Researcher: The surface this binder covers is a mostly helical patch on a GatB/YqeY domain-containing protein from Synergistota, where charged and polar side chains lie beside a tyrosine, a cysteine and a short loop.

The target sequence is: MSFIDRVQADLVSAMKNRDELALSVLRMLKSALQVAQTEKGRGGEISEDAFIAIVQRLIKQREEAAEQYRSCGASERADSEIREADFLRRYLPEQLSDQDLAELIARVASDIGALGPKDMGRLMGQLMPKVKGRADGNRVKDRVSAYLASLGN

The starting minibinder, 76 residues long, is: SHTPEELALLPNPRDLNELMDLIKEKYPDSPEGKKLKREWKEVAAEIKRKGPDVDIKDIAKRMSSIIRRAKKLLGL

Backbone model:
């Protein structure tokens, strides 16, 4: 019941289906998980939070590569990176609705006494652990920024 | 402005991003690690600034050099 076992099972399924995108992505994800497990020591399990963080990091790396490829005109390569990032999102938990995210932002902001845009870093630091990969980082950042701007008067 | 053959020379920027993350995690105070991260930032900025006008062969050589040196630092 480890996350590595889950990824291995999905990799076997991708082999049977000859899903080249899934094979490429899952081999990279398995490698990242094995490295993380080795750093935890002998037989250490990867926590759900660590697994989500690894998946989000891999997504971000692909999104950044896509931007760099697109900037120099390598649009097909950029699109391939985005497709891999999209595949990885299947390992993230169910995403927060706009309403749920807005309510969470308001609740955390109230709890920490956020007063305006100067509180961006503090609010993001308290909010991101509660999001737990259920919203895209840029989406969260944009919503928090808009919320704090509405308060800064 | 770039042919498919020219674009094929580029290392995947993802590989550099991953190597920089590993260096920061394992050797955050390494002077060589900091130099490699700075060099990669300079290359990425040039790609963004020049866009289609960037010299792909030059960028590819610089990216390949950074990858090789990063792997050596990491023992890969």
């Amino acid at each position: 019941m480890s996350f590595i076992d889950r990824v291995q099972a999905d990799l076997v399924s991708a082999m049977k289906n000859r899903d080249e995108l899934a094979l490429s992505v899952l081999r990279m994800l398995k490698s990242a998980l094995q490295v993380a497990q080795t750093e935890k020591g002998r037989g250490g399990e990867i926590s759900e939070d660590a697994f989500i963080a690894i998946v989000q990091r891999l997504i971000k790396q692909r999104e950044e590569a896509a931007e760099q490829y697109r900037s120099c005109g390598a649009s097909e390569r950029a699109d391939s990176e985005i497709r891999e990032a999209d595949f990885l999102r299947r390992y993230l938990p169910e995403q927060l609705s706009d309403q749920d995210l807005a309510e969470l932002i308001a609740r955390v902001a109230s709890d920490i006494g956020a007063l305006g845009p100067k509180d961006m870093g503090r609010l993001m630091g308290q909010l991101m652990p509660k999001v737990k990969g259920r919203a895209d980082g840029n989406r969260v950042k944009d919503r928090v920024s808009a919320y704090l701007a509405s308060l800064g008067n | 402005s770039h042919t498919p053959e020219e674009l094929a020379l580029l290392p995947n920027p993802r590989d550099l991003n991953e190597l920089m993350d590993l260096i920061k995690e394992k050797y955050p105070d390494s002077p060589e690690g900091k130099k490699l991260k700075r060099e990669w930032k300079e290359v990425a900025a040039e790609i963004k600034r020049k866009g289609p006008d960037v010299d792909i062969k030059d960028i590819a050589k610089r990216m390949s050099s950074i990858i090789r040196r990063a792997k050596k630092l990491l023992g890969l």

How is each swap in the binder judged?

Modeller: Each variant is compared with the incumbent, the best design so far. All structures are computer models, and effects on binding are predicted from them, not measured.

Researcher: What does P11K do, in the loop after the binder's first helix?

Modeller: Predicted affinity is about the same. Proline and lysine both only graze the target's Y69. The binder's R14 gains packing against the target's Q61 and E81, to no evident benefit, so the starting design stays.

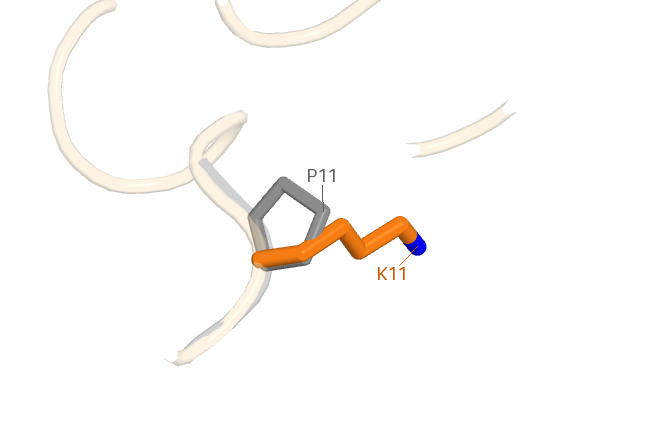
P11K, with the old side chain gray and the new one orange; target residues, blue in close-ups, are too distant to appear here. These views use one predicted model apiece and draw its polar contacts as dashes; the description keeps to bonds found in a majority of the models.

Researcher: And A44Y, in helix 3?

Modeller: That swap is expected to reduce affinity. Alanine just reaches the target's Q68, while the tyrosine variant cannot be placed reliably. The ring may be too large for the space.

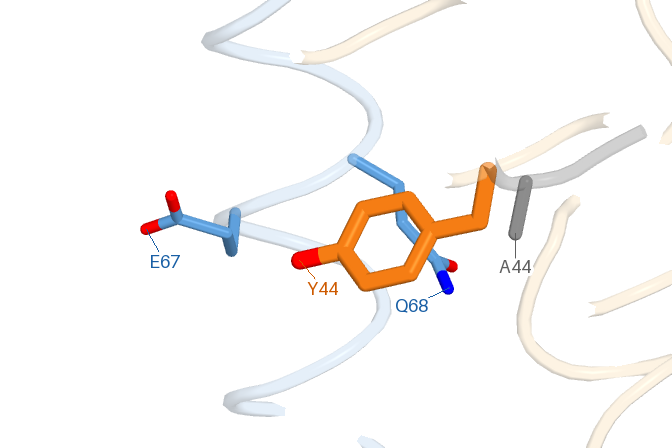
A44Y beside the target's E67 and Q68.

Researcher: What about W40Y, in the same helix?

Modeller: It leaves predicted affinity essentially unchanged. Tryptophan lies against the target's Q68, whereas tyrosine hydrogen-bonds to it, and the binder's R14 picks up contact with the target's Q61. One interaction may compensate for another. W40 stays.

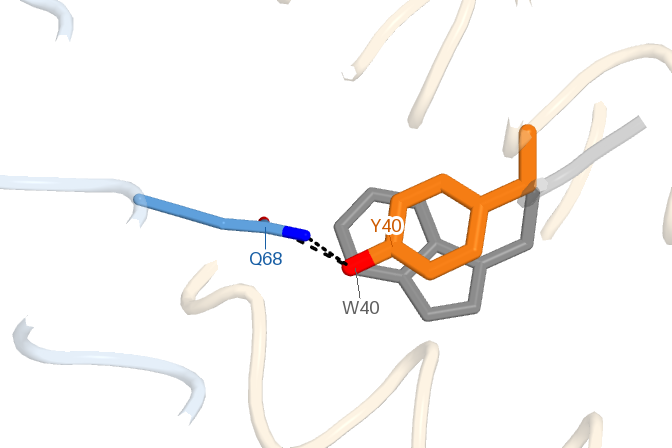
W40Y with the target's Q68.

Researcher: How does L10K fare, back in the first loop?

Modeller: Predicted affinity is lower. Leucine rests against the target's Y69, and with lysine there is no dependable bound arrangement. A branched hydrophobic side chain probably suits that ring better than a flexible, charged one.

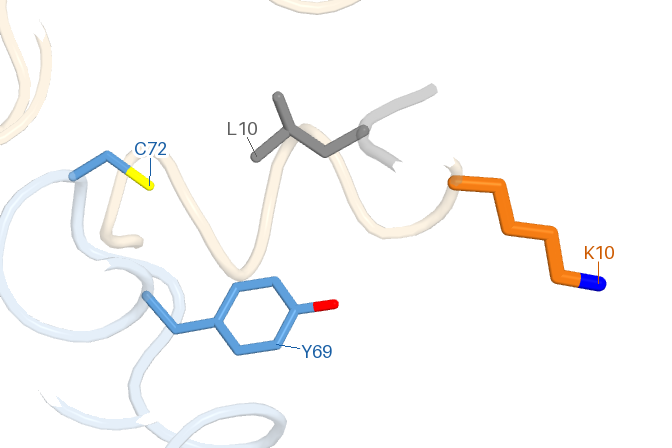
L10K, laid onto the earlier design's pose, with the target's Y69 and C72.

Researcher: What happens with R14K, in helix 2?

Modeller: This variant has lower predicted affinity. Arginine forms salt bridges with the target's E81 and E84 while lying against its R62, despite their like charges. Lysine keeps all of this and adds packing with E81, so the contacts do not explain the drop.

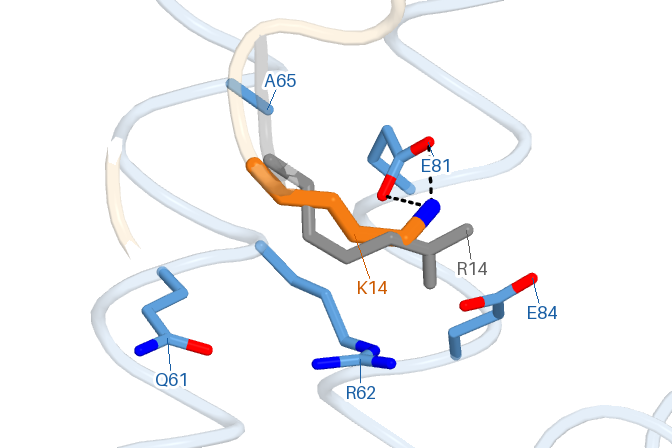
R14K among the target's Q61, R62, A65, E81 and E84.

Researcher: And R14W at that position?

Modeller: Tryptophan is expected to reduce affinity sharply. The variant has no trustworthy placement. A bulky, neutral ring cannot replace arginine's salt bridges to the target's E81 and E84, which is a likely cause.

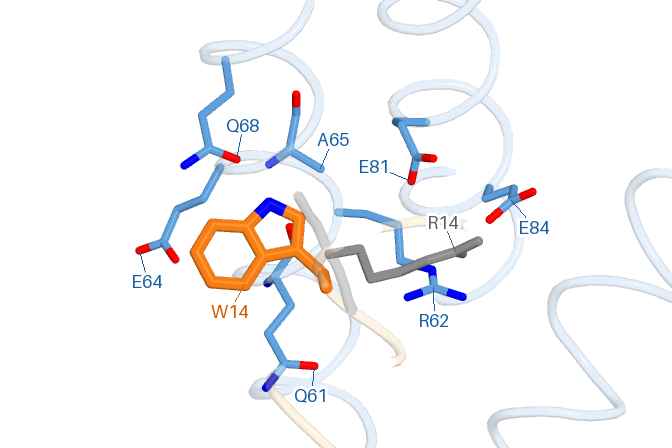
R14W with nearby target residues, including R62, E81 and E84.

Researcher: What about reversing the charge with R14E?

Modeller: Predicted affinity is far lower, and the bound geometry is uncertain. Glutamate might suit the target's R62, but it would face E81 and E84, presumably turning arginine's attraction into repulsion. The starting design is still the incumbent.

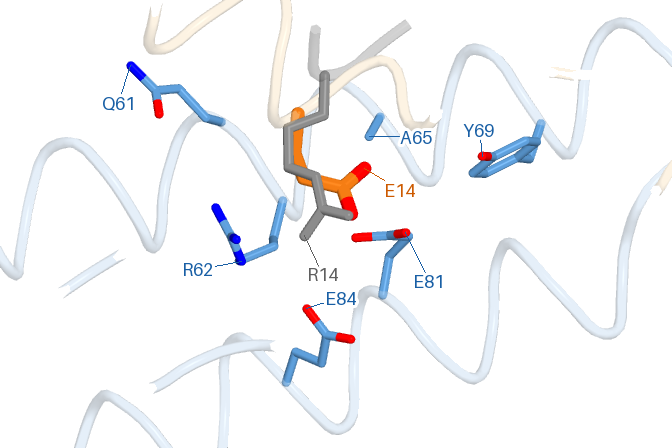
R14E near the target's R62, Y69, E81 and E84.

Researcher: What does P52Q do, in the loop between helices 3 and 4?

Modeller: It is expected to enhance affinity, and this variant becomes the incumbent. Proline only brushes the target's S71, while glutamine extends that light contact to C72 and G73. Longer reach or a freer backbone may help, though such faint contacts do not settle the reason.

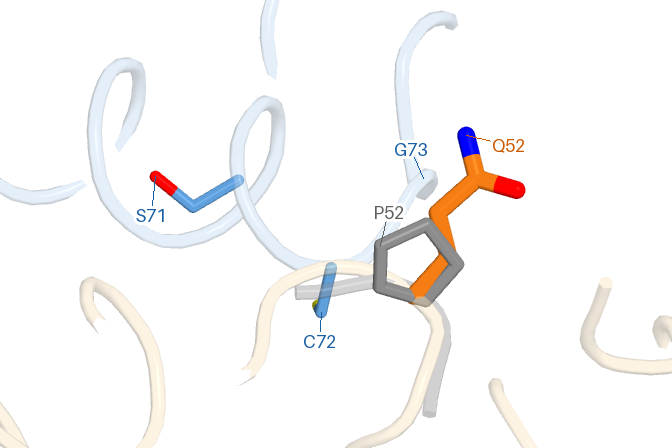
P52Q beside the target's S71, C72 and G73.

Researcher: And E18A, in helix 2?

Modeller: Predicted affinity is higher, so A18 is carried forward with Q52. Glutamate in the incumbent hardly meets the target's Q61, and the same holds for alanine, so the contacts offer no explanation. Alanine's preference for helices, or the removal of a negative charge, could contribute.

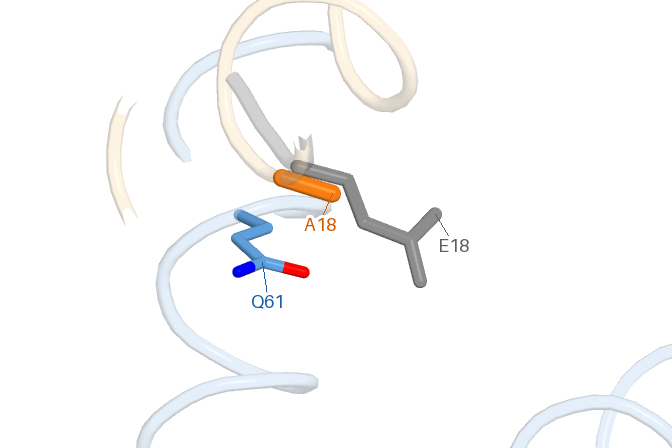
E18A with the target's Q61.

Researcher: How does I56Q fare, in helix 4?

Modeller: A large reduction in affinity is expected. Isoleucine sits against the target's C72, whereas the glutamine variant finds no reliable fit. A polar amide may be poorly tolerated in a hydrophobic spot, either at the interface or within the binder.

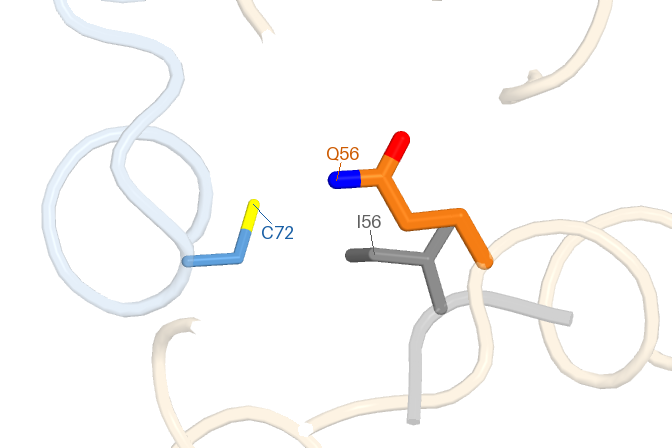
I56Q with the target's C72.

Researcher: What about N12H, in the loop just before helix 2?

Modeller: Predicted affinity is much lower. Asparagine leans on the target's Y69 and hydrogen-bonds to its E81. Histidine hydrogen-bonds to Y69 instead, giving up both original interactions. The small amide seems better shaped to engage the two residues at once.

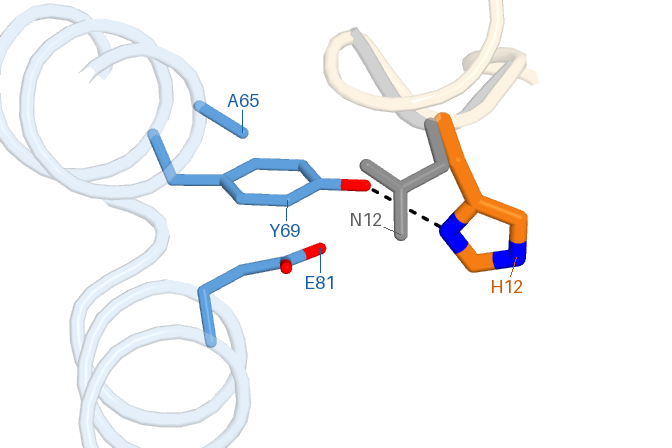
N12H near the target's A65, Y69 and E81.

Researcher: And P13M, at the start of helix 2?

Modeller: Little change in affinity is expected, so proline stays. Both side chains nestle against the target's A65, Q68 and Y69. Backbone hydrogen bonds appear from the binder's M13 and P11 to Y69, and from its L10 to the target's R77, while its I47 meets the target's S71. However, the binder's N12 loses its hold on Y69 and E81, and its D21 leaves the target's R57. The gains and losses may cancel.

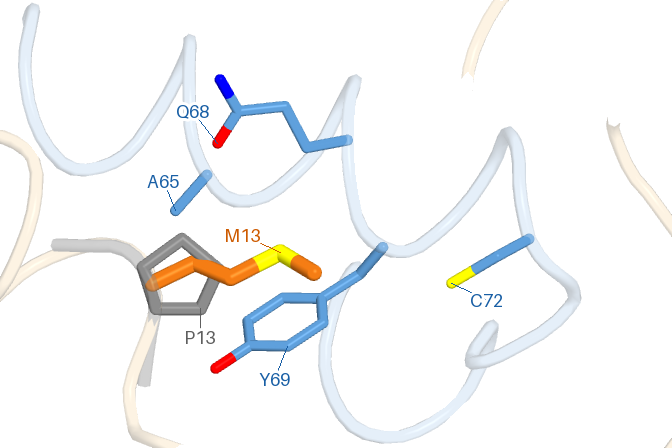
P13M among the target's A65, Q68, Y69 and C72.

Researcher: What does R14V do, one residue along?

Modeller: It is expected to reduce affinity greatly. Valine touches the target's R62 and A65 and removes the pairing of like charges, but both salt bridges, to E81 and E84, disappear. Those bridges appear to outweigh the cost of a positive charge near R62.

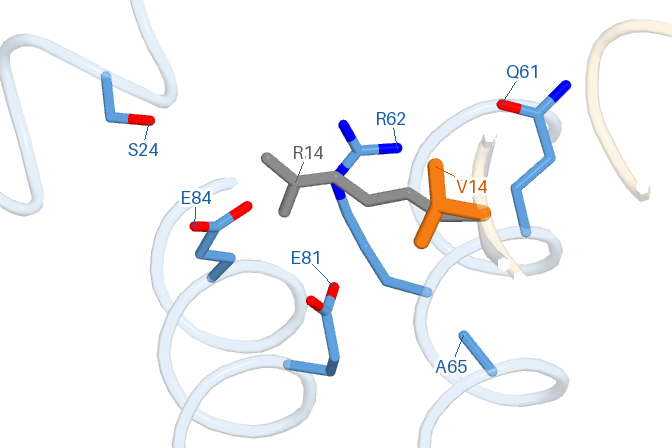
R14V with nearby target residues, including R62, A65, E81 and E84.

Researcher: How about N17H, further along helix 2?

Modeller: Predicted affinity is higher, and H17 joins the incumbent. Asparagine lies against the target's Q61 and hydrogen-bonds to its backbone. Histidine gives up that bond but packs against the target's Q61 and E64 and hydrogen-bonds to E64 and Q68. The binder's I47 also gains contact with Q68. The ring can both donate and accept hydrogen bonds, which probably helps it span successive turns of this polar helix.

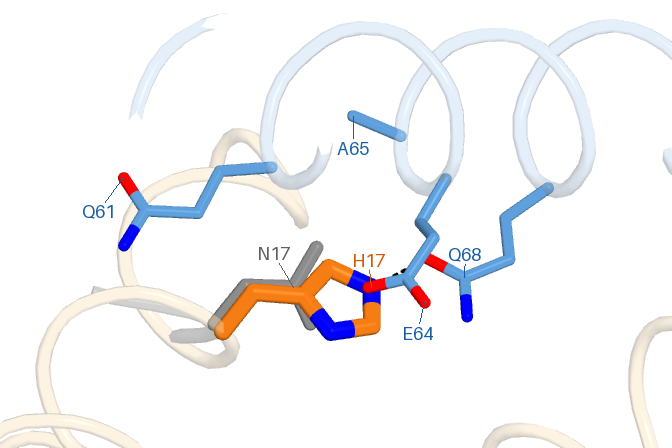
N17H beside the target's Q61, E64, A65 and Q68.

Researcher: What happens with A44V, in helix 3?

Modeller: Predicted affinity holds about level. Valine sits against the target's Q68, which alanine only skims, but the binder's W40 loses its own contact with Q68. This looks like an even trade, and alanine is retained.

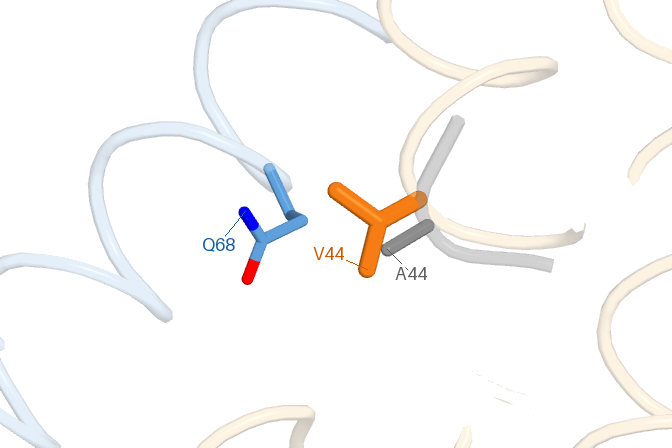
A44V with the target's Q68.

Researcher: And N12D, in the first loop?

Modeller: Affinity is predicted to be far lower, with no convincing placement for the variant. Aspartate is close to asparagine in size, so could in principle fit against the target's Y69, but it replaces a hydrogen-bond donor with a negative charge beside the target's E81. Repulsion is a plausible cause.

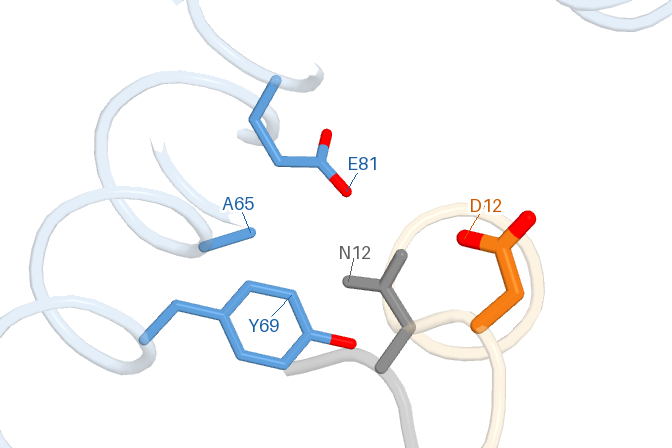
N12D near the target's A65, Y69 and E81.

Researcher: What does I56V do, in helix 4?

Modeller: It makes no appreciable difference to predicted affinity, and isoleucine stays. The shorter valine loses contact with the target's C72 and forms no lasting replacement. That contact therefore seems dispensable, suggesting that glutamine's penalty here has more to do with polarity or shape.

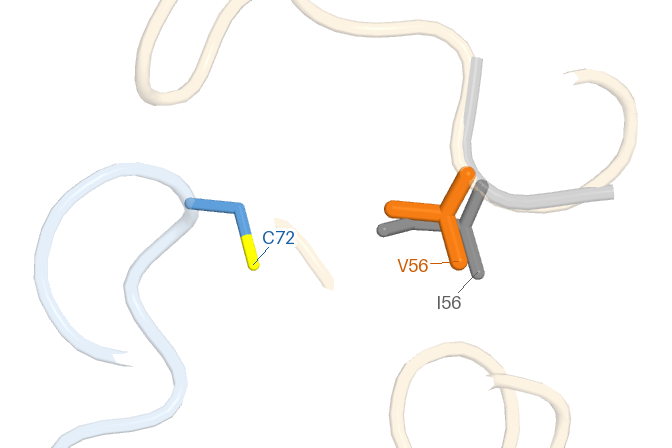
I56V with the target's C72.

Researcher: How does R14K fare on the present incumbent?

Modeller: This time predicted affinity is about equal. Both residues lie against the target's Q61, R62 and E81 and form salt bridges with E81 and E84. The same swap lowers predicted affinity in the starting design, so its effect appears to depend on the surrounding sequence. Arginine is kept.

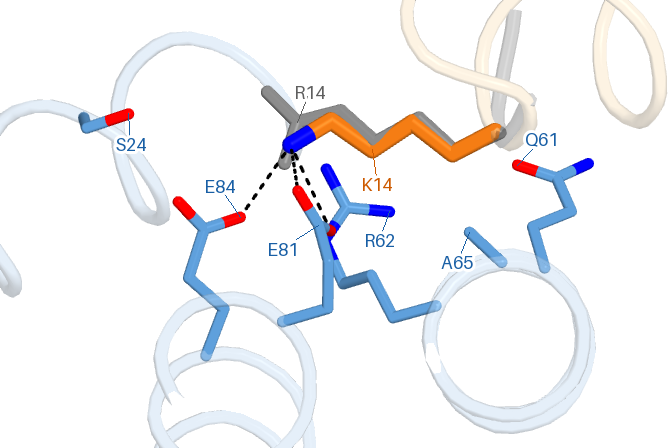
R14K with nearby target residues, including Q61, R62, E81 and E84.

Researcher: And I47Q, in helix 3?

Modeller: That swap is expected to reduce affinity. Isoleucine presses against the target's Q68, while glutamine makes only glancing contact with Q68 and S71. A branched hydrophobic side chain probably covers the carbon portion of Q68 better than a flexible amide does.

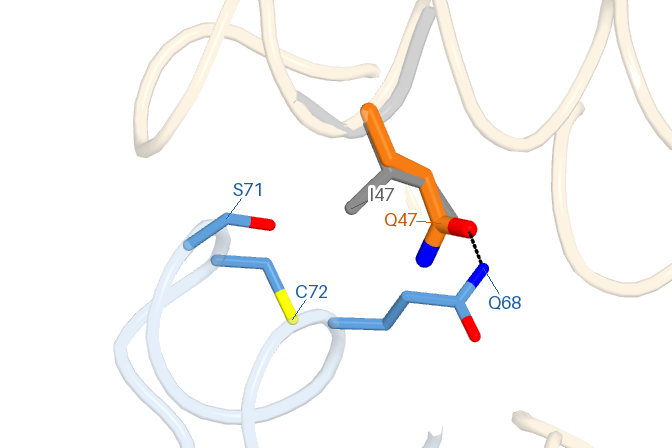
I47Q near the target's Q68, S71 and C72.

Researcher: Which design is best overall?

Modeller: The one carrying P52Q, E18A and N17H. Its predicted affinity is far higher than that of the starting design, and its interface is modelled with confidence, with the binder's Q52 now resting on the target's G73.

Its sequence is: SHTPEELALLPNPRDLHALMDLIKEKYPDSPEGKKLKREWKEVAAEIKRKGQDVDIKDIAKRMSSIIRRAKKLLGL

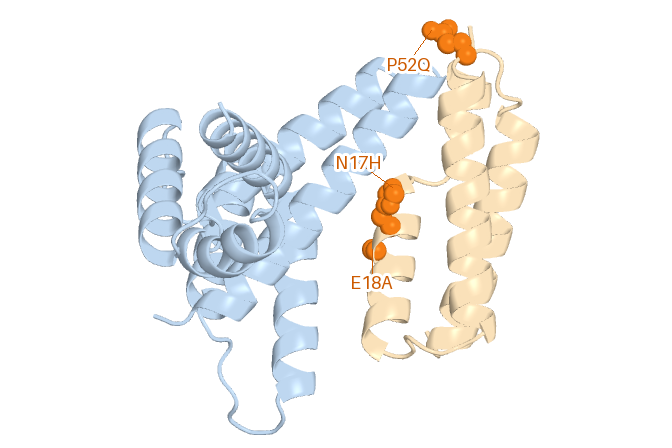
The final complex, with the target pale blue, the binder pale orange and the side chains that differ from the start as orange spheres.

Researcher: What does this target want from a binder?

Modeller: The predictions favor an interface built around binder helix 2 and the loop before it. Position 14 calls for a long, positive side chain reaching the target's E81 and E84, with arginine more dependable than lysine. Asparagine at 12 links the target's Y69 and E81, and histidine at 17 spans its Q61, E64 and Q68. Proline or methionine at 13 covers its A65, Q68 and Y69.

Around that center, they favor hydrophobic side chains: leucine at binder position 10, isoleucine at 47, and isoleucine or valine at 56. Tryptophan and tyrosine serve about equally at 40. Alanine at 18 and glutamine at 52 are preferred, for less clear reasons.

The predictions argue against tryptophan, valine or glutamate at 14, histidine or aspartate at 12, lysine at 10, glutamine at 47 or 56, and a bulky tyrosine at 44. They also suggest that a new contact brings little when it displaces an existing one.